# Mutational analysis of a nanobody designed against RelE

The target was the addiction module toxin RelE from Nitrospirota. The site addressed by the binder, a nanobody (VHH), was a largely helical surface on which acidic side chains lay alongside alanine, leucine and proline residues.

Target sequence: MPSSKYRVRLLSIAEQDLEDLLSYVAAENPRAATELLDQIEARLEALQSHPFAGRVPHNPKLTALGYRVLVIDNYLIFYKVKSTVVLIYRILHGARDILHLLSE

Starting nanobody: QWQLVESGGGLVQAGGSLRLSCTASGFTSRNLIIGWYRQTAGNEREWVAFIGIKGRTRYADSVKGRFTISRDNAKNTVYLQMNSLKPEDTAVYYCAALPSQPRRAPFYWGQGTPVTVSS

Predicted starting complex, target first:
């Protein structure tokens, strides 16, 4: 097993996804937005040691592209593992899920 | 010491305008989502507007077309321009800063600035 931990990095679009998501939740309930961010942070931190903890997506095109997904309540974090880096591609609400947006 | 300080509230006639300011001191707010909420006596706080770190804006339906949120990162300040004010806009207006990324600054509230719109 590797002796070093992975770096977790968000793509610019994923940072925007997170901002949109937190703004949407905070408009209704600021405390819920804080709790959601804490959960996301914890799951992303865990990827530093367990980069393959996410599920393989059901869609075979996404699987072939190397995507994995973490599920947090109704939210999905799509990521790829590239060398020693975990790249976060999107953070999406499941009901608003547009899997076609994940093409490279 | 880290603070958000609102200013610009006051008394204005219906149809008038006010500009509220929210200035961060002791920290830089450019990496935070900044928003405005408002509260009337006996009611829950109502969201008004957000501005994101790259300047994207959102508004509650009740204020769209009348209010504009903007950001001046050089002054560490966010503004809420309130036009065509109605008596229903009477409230204490609070500035809030939200984290926009993991391990960022905690959630902060200002102390509020009262706005009264008279008919």
């Amino acid at each position: 097993m590797p002796s070093s931990k992975y770096r977790v990095r968000l793509l610019s679009i994923a940072e925007q996804d997170l901002e949109d998501l937190l703004s949407y939740v905070a408009a209704e309930n600021p405390r819920a937005a804080t709790e959601l961010l804490d959960q996301i942070e914890a799951r992303l931190e865990a990827l530093q040691s367990h980069p393959f903890a996410g599920r393989v997506p059901h869609n075979p095109k996404l699987t072939a592209l190397g995507y994995r997904v973490l599920v947090i309540d109704n939210y999905l974090i799509f990521y790829k593992v590239k060398s020693t880096v975990v790249l976060i591609y999107r953070i999406l609400h499941g009901a608003r899920d547009i899997l076609h947006l994940l093409s490279e | 010491q880290w603070q958000l300080v609102e200013s610009g509230g006051g008394l204005v006639q219906a149809g008038g305008s006010l500009r509220l300011s929210c200035t961060a001191s002791g920290f830089t707010s450019r990496n935070l989502i900044i928003g405005w909420y408002r509260q009337t006596a006996g009611n829950e706080r109502e969201w008004v507007a957000f501005i994101g770190i790259k300047g994207r804006t959102r508004y509650a339906d009740s204020v769209k077309g009348r209010f504009t949120i903007s950001r001046d990162n050089a002054k560490n300040t966010v503004y809420l321009q309130m036009n065509s004010l109605k008596p229903e806009d009477t409230a204490v207006y609070y500035c809030a800063a939200l984290p926009s990324q993991p391990r960022r600054a905690p959630f902060y509230w200002g102390q509020g600035t009262p706005v009264t719109v008279s008919s």

All structures and outcomes described here came from computation, and none was measured experimentally. Each design was compared with the template, meaning the best-ranked sequence up to that point. Residues are numbered sequentially along each chain, not by an antibody convention.

## F50S

When F50S was introduced into CDR2 of the starting nanobody, predicted binding declined. The phenylalanine ring had rested against target S23, A26 and A27, whereas serine only grazed S23. A small polar side chain probably left this alanine-rich patch uncovered, and F50 was retained.

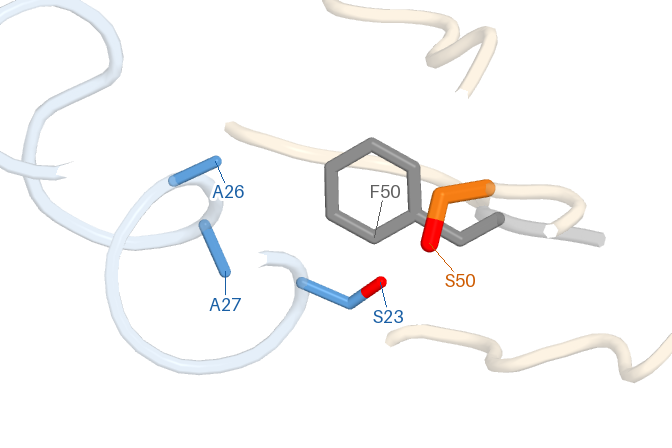
F50S is shown with target S23, A26 and A27, with the old side chain in gray, the new one in orange and target residues in blue. Throughout, dashed lines are the polar contacts of just the one model drawn; the text counts only contacts that most of the models share.

## G52T

The modelled interaction of the CDR2 variant G52T gained greatly in strength over the template. Glycine had scarcely reached target E19, but threonine lay against it and formed a hydrogen bond, as suits a side chain with both a methyl and a hydroxyl group. Binder L32 also gained contact with target L37, and binder I33 shifted from target E19 to S23. These changes apparently outweighed losses that included the backbone hydrogen bond from binder I53 to target E19. This design became the template.

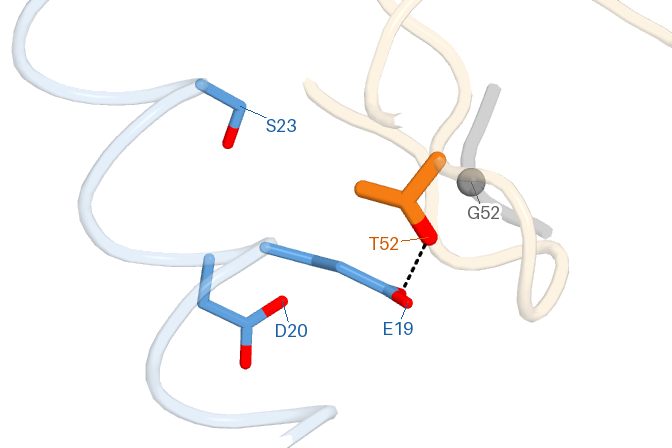
G52T is shown with target E19, D20 and S23.

## R58H and A105Y

The likely effect of R58H in CDR2 with A105Y in CDR3 was that binding became neither stronger nor weaker. Arginine had hydrogen-bonded to target S23 and touched Y24, while histidine bonded to target D20 instead. The tyrosine found no stable partner, and binder R104 lost its salt bridge to target D38. Neither mutation was kept.

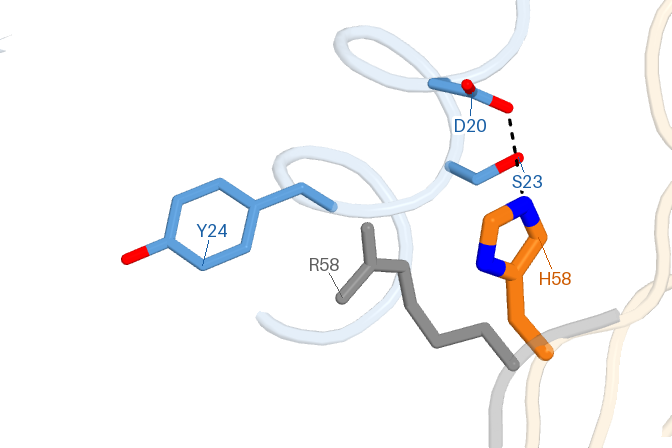
R58H is shown with target D20, S23 and Y24.

## K54S

The model suggested that K54S, in CDR2, enhanced recognition of the target. Lysine had stretched along target E15, Q16 and E19, forming a salt bridge with E15. Serine gave up that bridge but kept the backbone hydrogen bond to E19 and added one from its hydroxyl. A short, local bond may have been worth more than an ion pair made by a flexible side chain. K54S was carried forward.

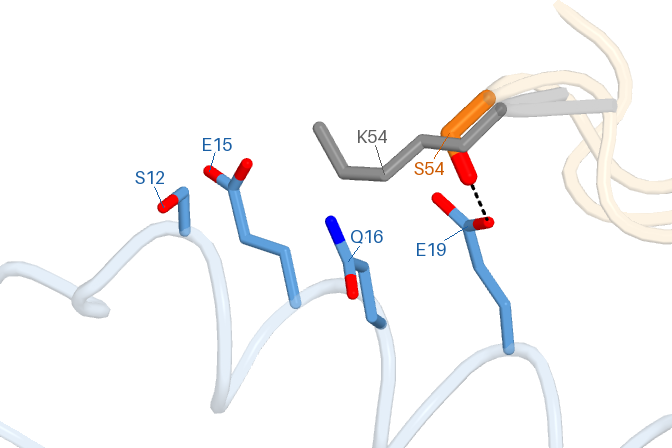
K54S is shown with target S12, E15, Q16 and E19.

## N31I and I53G

When N31I in CDR1 and I53G in CDR2 were introduced together, predicted binding improved. Position 31 made no lasting contact in either form, and glycine lost most of the contact that I53 had made with target E19. The gains lay in CDR1, where R30 formed a salt bridge with target E19, L32 met the same glutamate, and I33 reached target L22. The loops may have settled differently, although neither mutation could be credited alone. Both entered the template.

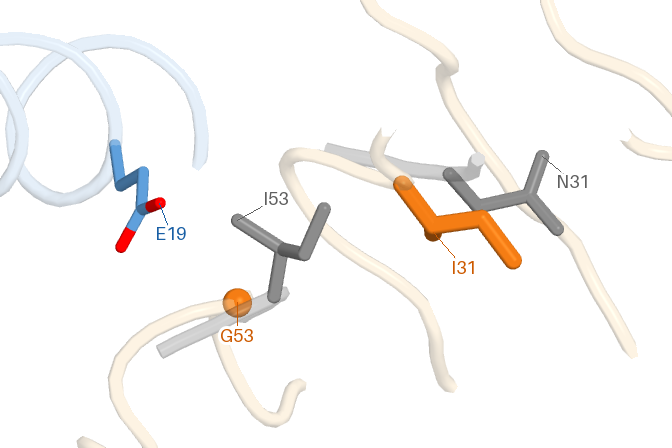
I53G and N31I are shown with target E19.

## I33F

The CDR1 variant I33F kept the computed binding strength of the template. Phenylalanine preserved the contacts of isoleucine with target L22 and S23 and extended to A26. The ring thus appeared to fit without conferring an advantage, and I33 was retained.

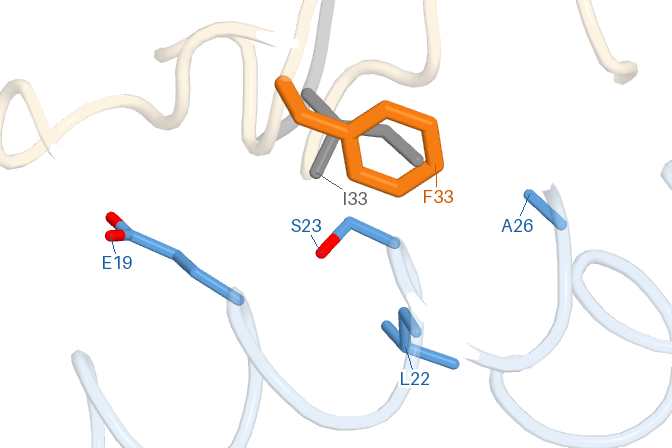
I33F is shown with target E19, L22, S23 and A26.

## R104P

R104P, in CDR3, was expected to make binding neither stronger nor weaker. Proline removed the salt bridge to target D38, and neighbouring R103 lost its bridge to target E41, while binder L98 gained contact with target L22. These ion pairs seemed to contribute little net benefit. The template was unchanged.

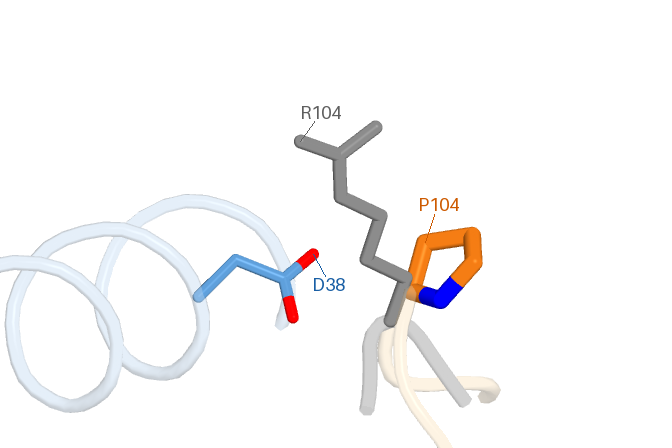
R104P is shown with target D38.

## Q101F

The model suggested that Q101F, in CDR3, did not affect recognition. Glutamine had no persistent partner, whereas phenylalanine lay against target E41 and made a backbone hydrogen bond to it. The simultaneous loss of the salt bridge between binder R103 and that glutamate may have offset the gain, and the mutation was not adopted.

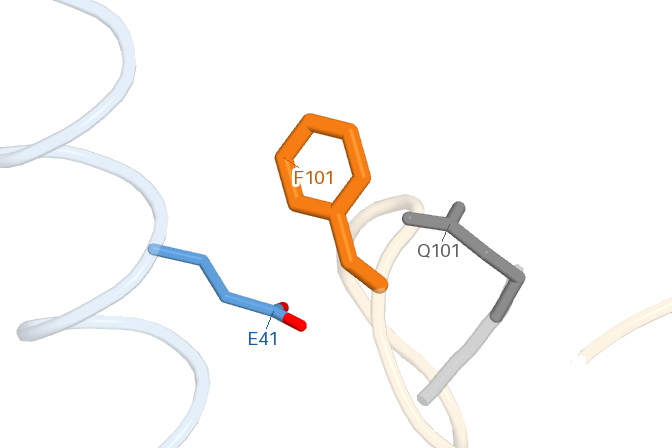
Q101F is shown with target E41.

## R58H and F107H

When R58H in CDR2 and F107H in CDR3 were placed in the template, predicted binding declined. H58 again exchanged a hydrogen bond to target S23 for one to D20. F107 had covered target A26, P30 and T34, but the more polar histidine held no stable contact. Because R58H had been tolerated in an earlier pairing, the loss of this nonpolar cover was the likelier cause, though F107H was not tested alone. Both mutations were discarded.

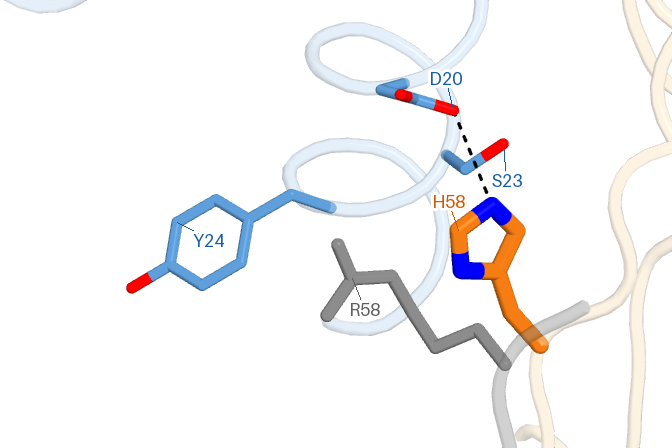
R58H is shown with target D20, S23 and Y24.

## S100G and R103Y

The modelled interaction of the CDR3 variant carrying S100G and R103Y kept the strength of the template. Position 100 remained at the fringe of target E41. Tyrosine replaced the salt bridges of R103 to target D38, E41 and E45 with packing against D38, E41 and A42, so its broad ring may have compensated for the missing charge. Neither mutation was carried forward.

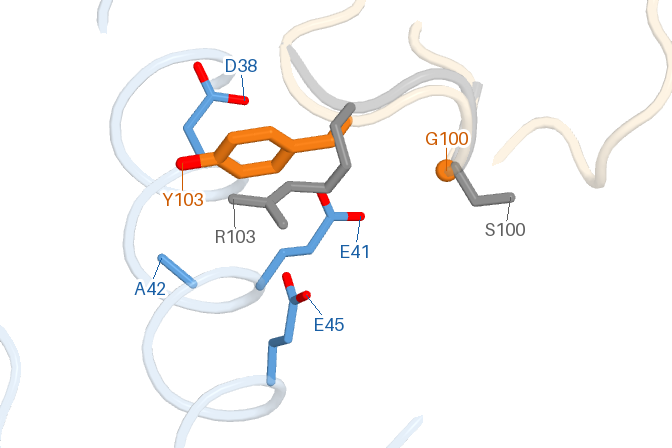
R103Y and S100G are shown with target D38, E41, A42 and E45.

## R104D

The likely effect of R104D was no appreciable change in binding. This CDR3 mutation replaced a salt bridge to target D38 with a nearby like charge, which would ordinarily be unfavorable. Together with R104P, the result implied that the charge at this position mattered little. The template kept R104.

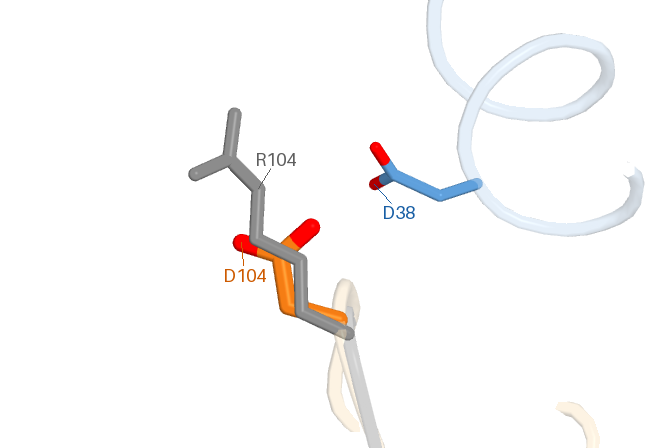
R104D is shown with target D38.

## L98I

According to the model, L98I in CDR3 left recognition unaffected. The side chain moved from target L37 to T34, and binder R58 lost its hydrogen bond to target S23. Either aliphatic isomer seemed adequate against this helix, and leucine was retained.

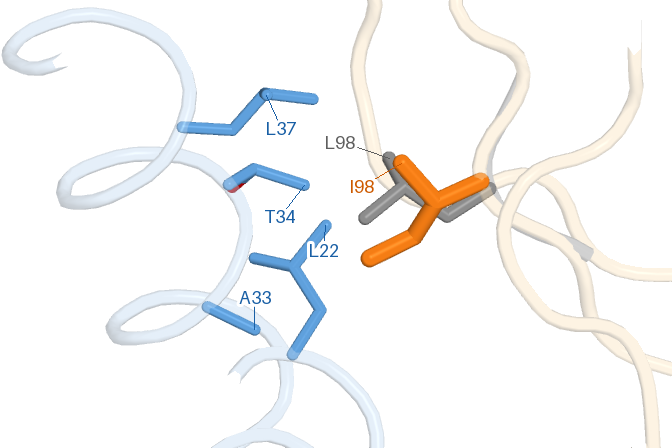
L98I is shown with target L22, A33, T34 and L37.

## F107L

When F107L was introduced into CDR3, predicted binding held steady. Leucine lost the contacts with target A26 and T34 but, unlike histidine, stayed against P30. Nonpolar contact with this proline may therefore have mattered more than aromaticity. The template kept F107.

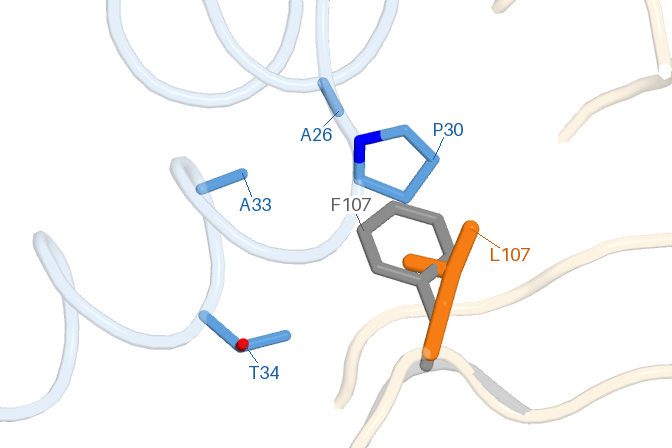
F107L is shown with target A26, P30, A33 and T34.

## I33F and P106N

The variant combining I33F in CDR1 with P106N in CDR3 matched the computed strength of the template. F33 again reached target A26, and position 106 only brushed target T34 with either side chain. Binder R103 lost its salt bridges to target D38 and E41 without evident net cost. The pair was not adopted.

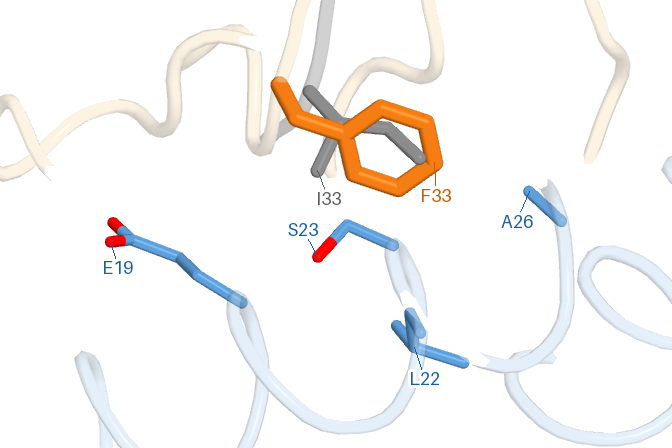
I33F is shown with target E19, L22, S23 and A26.

## I33L

I33L, in CDR1, was predicted neither to strengthen nor to weaken binding. Leucine met target L22 and S23 just as isoleucine had, suggesting that the branching of this hydrophobic side chain was unimportant. I33 remained in place.

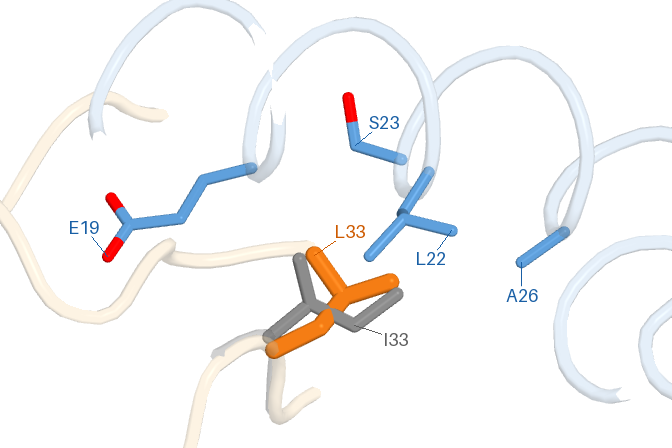
I33L is shown with target E19, L22, S23 and A26.

## I33F and A105S

The model indicated that I33F in CDR1 with A105S in CDR3 did not alter recognition. The ring once more added contact with target A26, while serine, like alanine, only skimmed target T34 and gained no hydrogen bond to it. Neither mutation was kept.

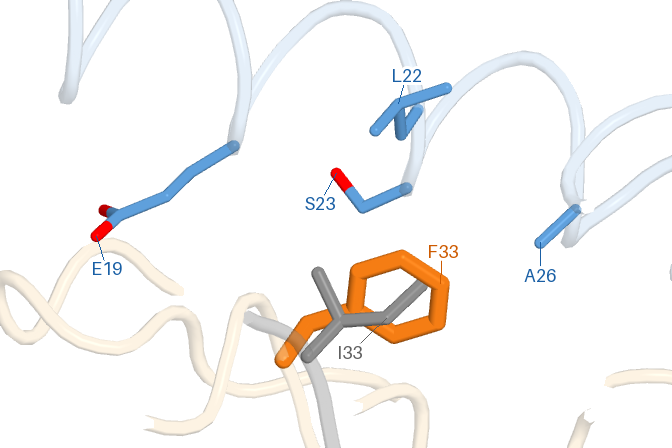
I33F is shown with target E19, L22, S23 and A26.

## S54Y

When S54Y was introduced into CDR2, predicted binding stayed level. Tyrosine kept the backbone hydrogen bond to target E19, moved the side-chain bond to D20, and lay along Q16, E19 and D20. Both hydroxyl-bearing residues thus appeared to suit this acidic patch despite their different sizes. Serine was retained.

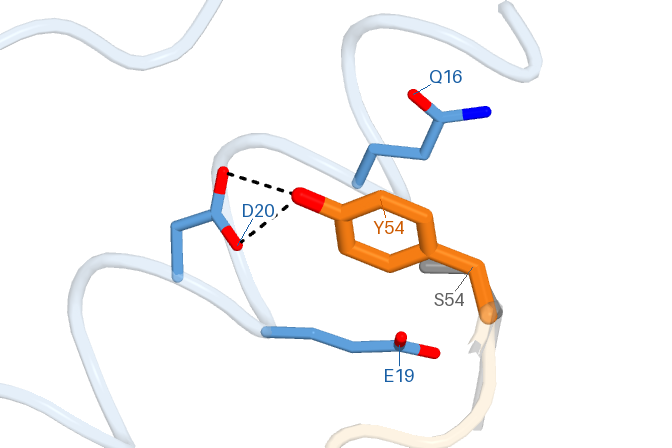
S54Y is shown with target Q16, E19 and D20.

## R104P and F107L

The modelled interaction of the CDR3 variant carrying R104P and F107L kept the strength of the template. Salt bridges to target D38 and E41 disappeared, although binder A105 gained a backbone hydrogen bond to D38. L107 remained against target P30, while framework residue W109 lost that contact. The contacts did not fully explain why these losses were tolerated, and the template was unchanged.

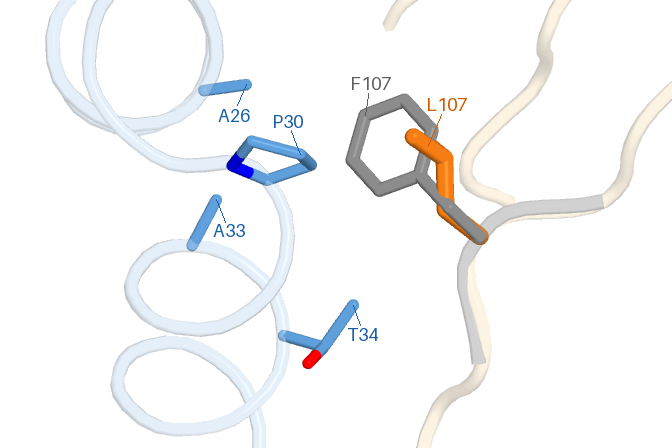
F107L is shown with target A26, P30, A33 and T34.

## The final design and the preferences of the target

The best design carried N31I, G52T, I53G and K54S. It ranked far above the starting nanobody, and its interface was predicted with confidence.

Final nanobody: QWQLVESGGGLVQAGGSLRLSCTASGFTSRILIIGWYRQTAGNEREWVAFITGSGRTRYADSVKGRFTISRDNAKNTVYLQMNSLKPEDTAVYYCAALPSQPRRAPFYWGQGTPVTVSS

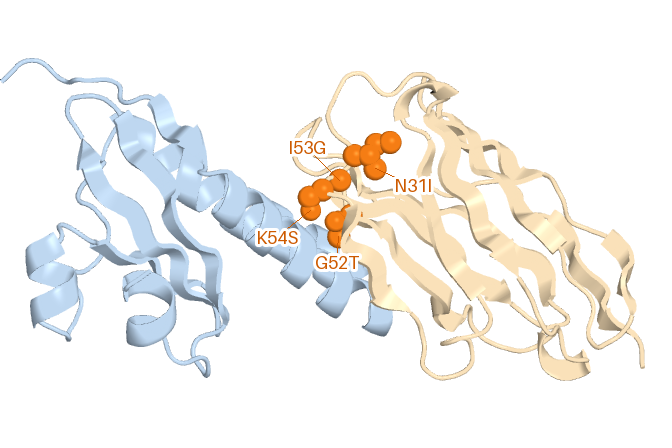
The final complex is shown with the target in pale blue, the binder in pale orange and the side chains that differ from the start as orange spheres.

The predictions favored a binder that surrounded target E19 with polar partners: threonine at position 52, a hydroxyl-bearing residue in preference to lysine at 54, and R30, whose salt bridge appeared with the paired I31 and G53. They also favored nonpolar cover from target L22 to P30, supplied by phenylalanine at binder position 50, by isoleucine, leucine or phenylalanine at 33, and by phenylalanine or leucine at 107. Framework residues Y37, W47 and W109 completed this cover, and binder R56 paired with target D20, although none of these was varied.

The CDR3 salt bridges to target D38, E41 and E45 appeared replaceable, and added aromatic bulk brought no predicted gain. The changes to avoid were a small polar residue at binder position 50 and, less certainly, a polar residue at 107, since histidine there was disfavored in combination with R58H.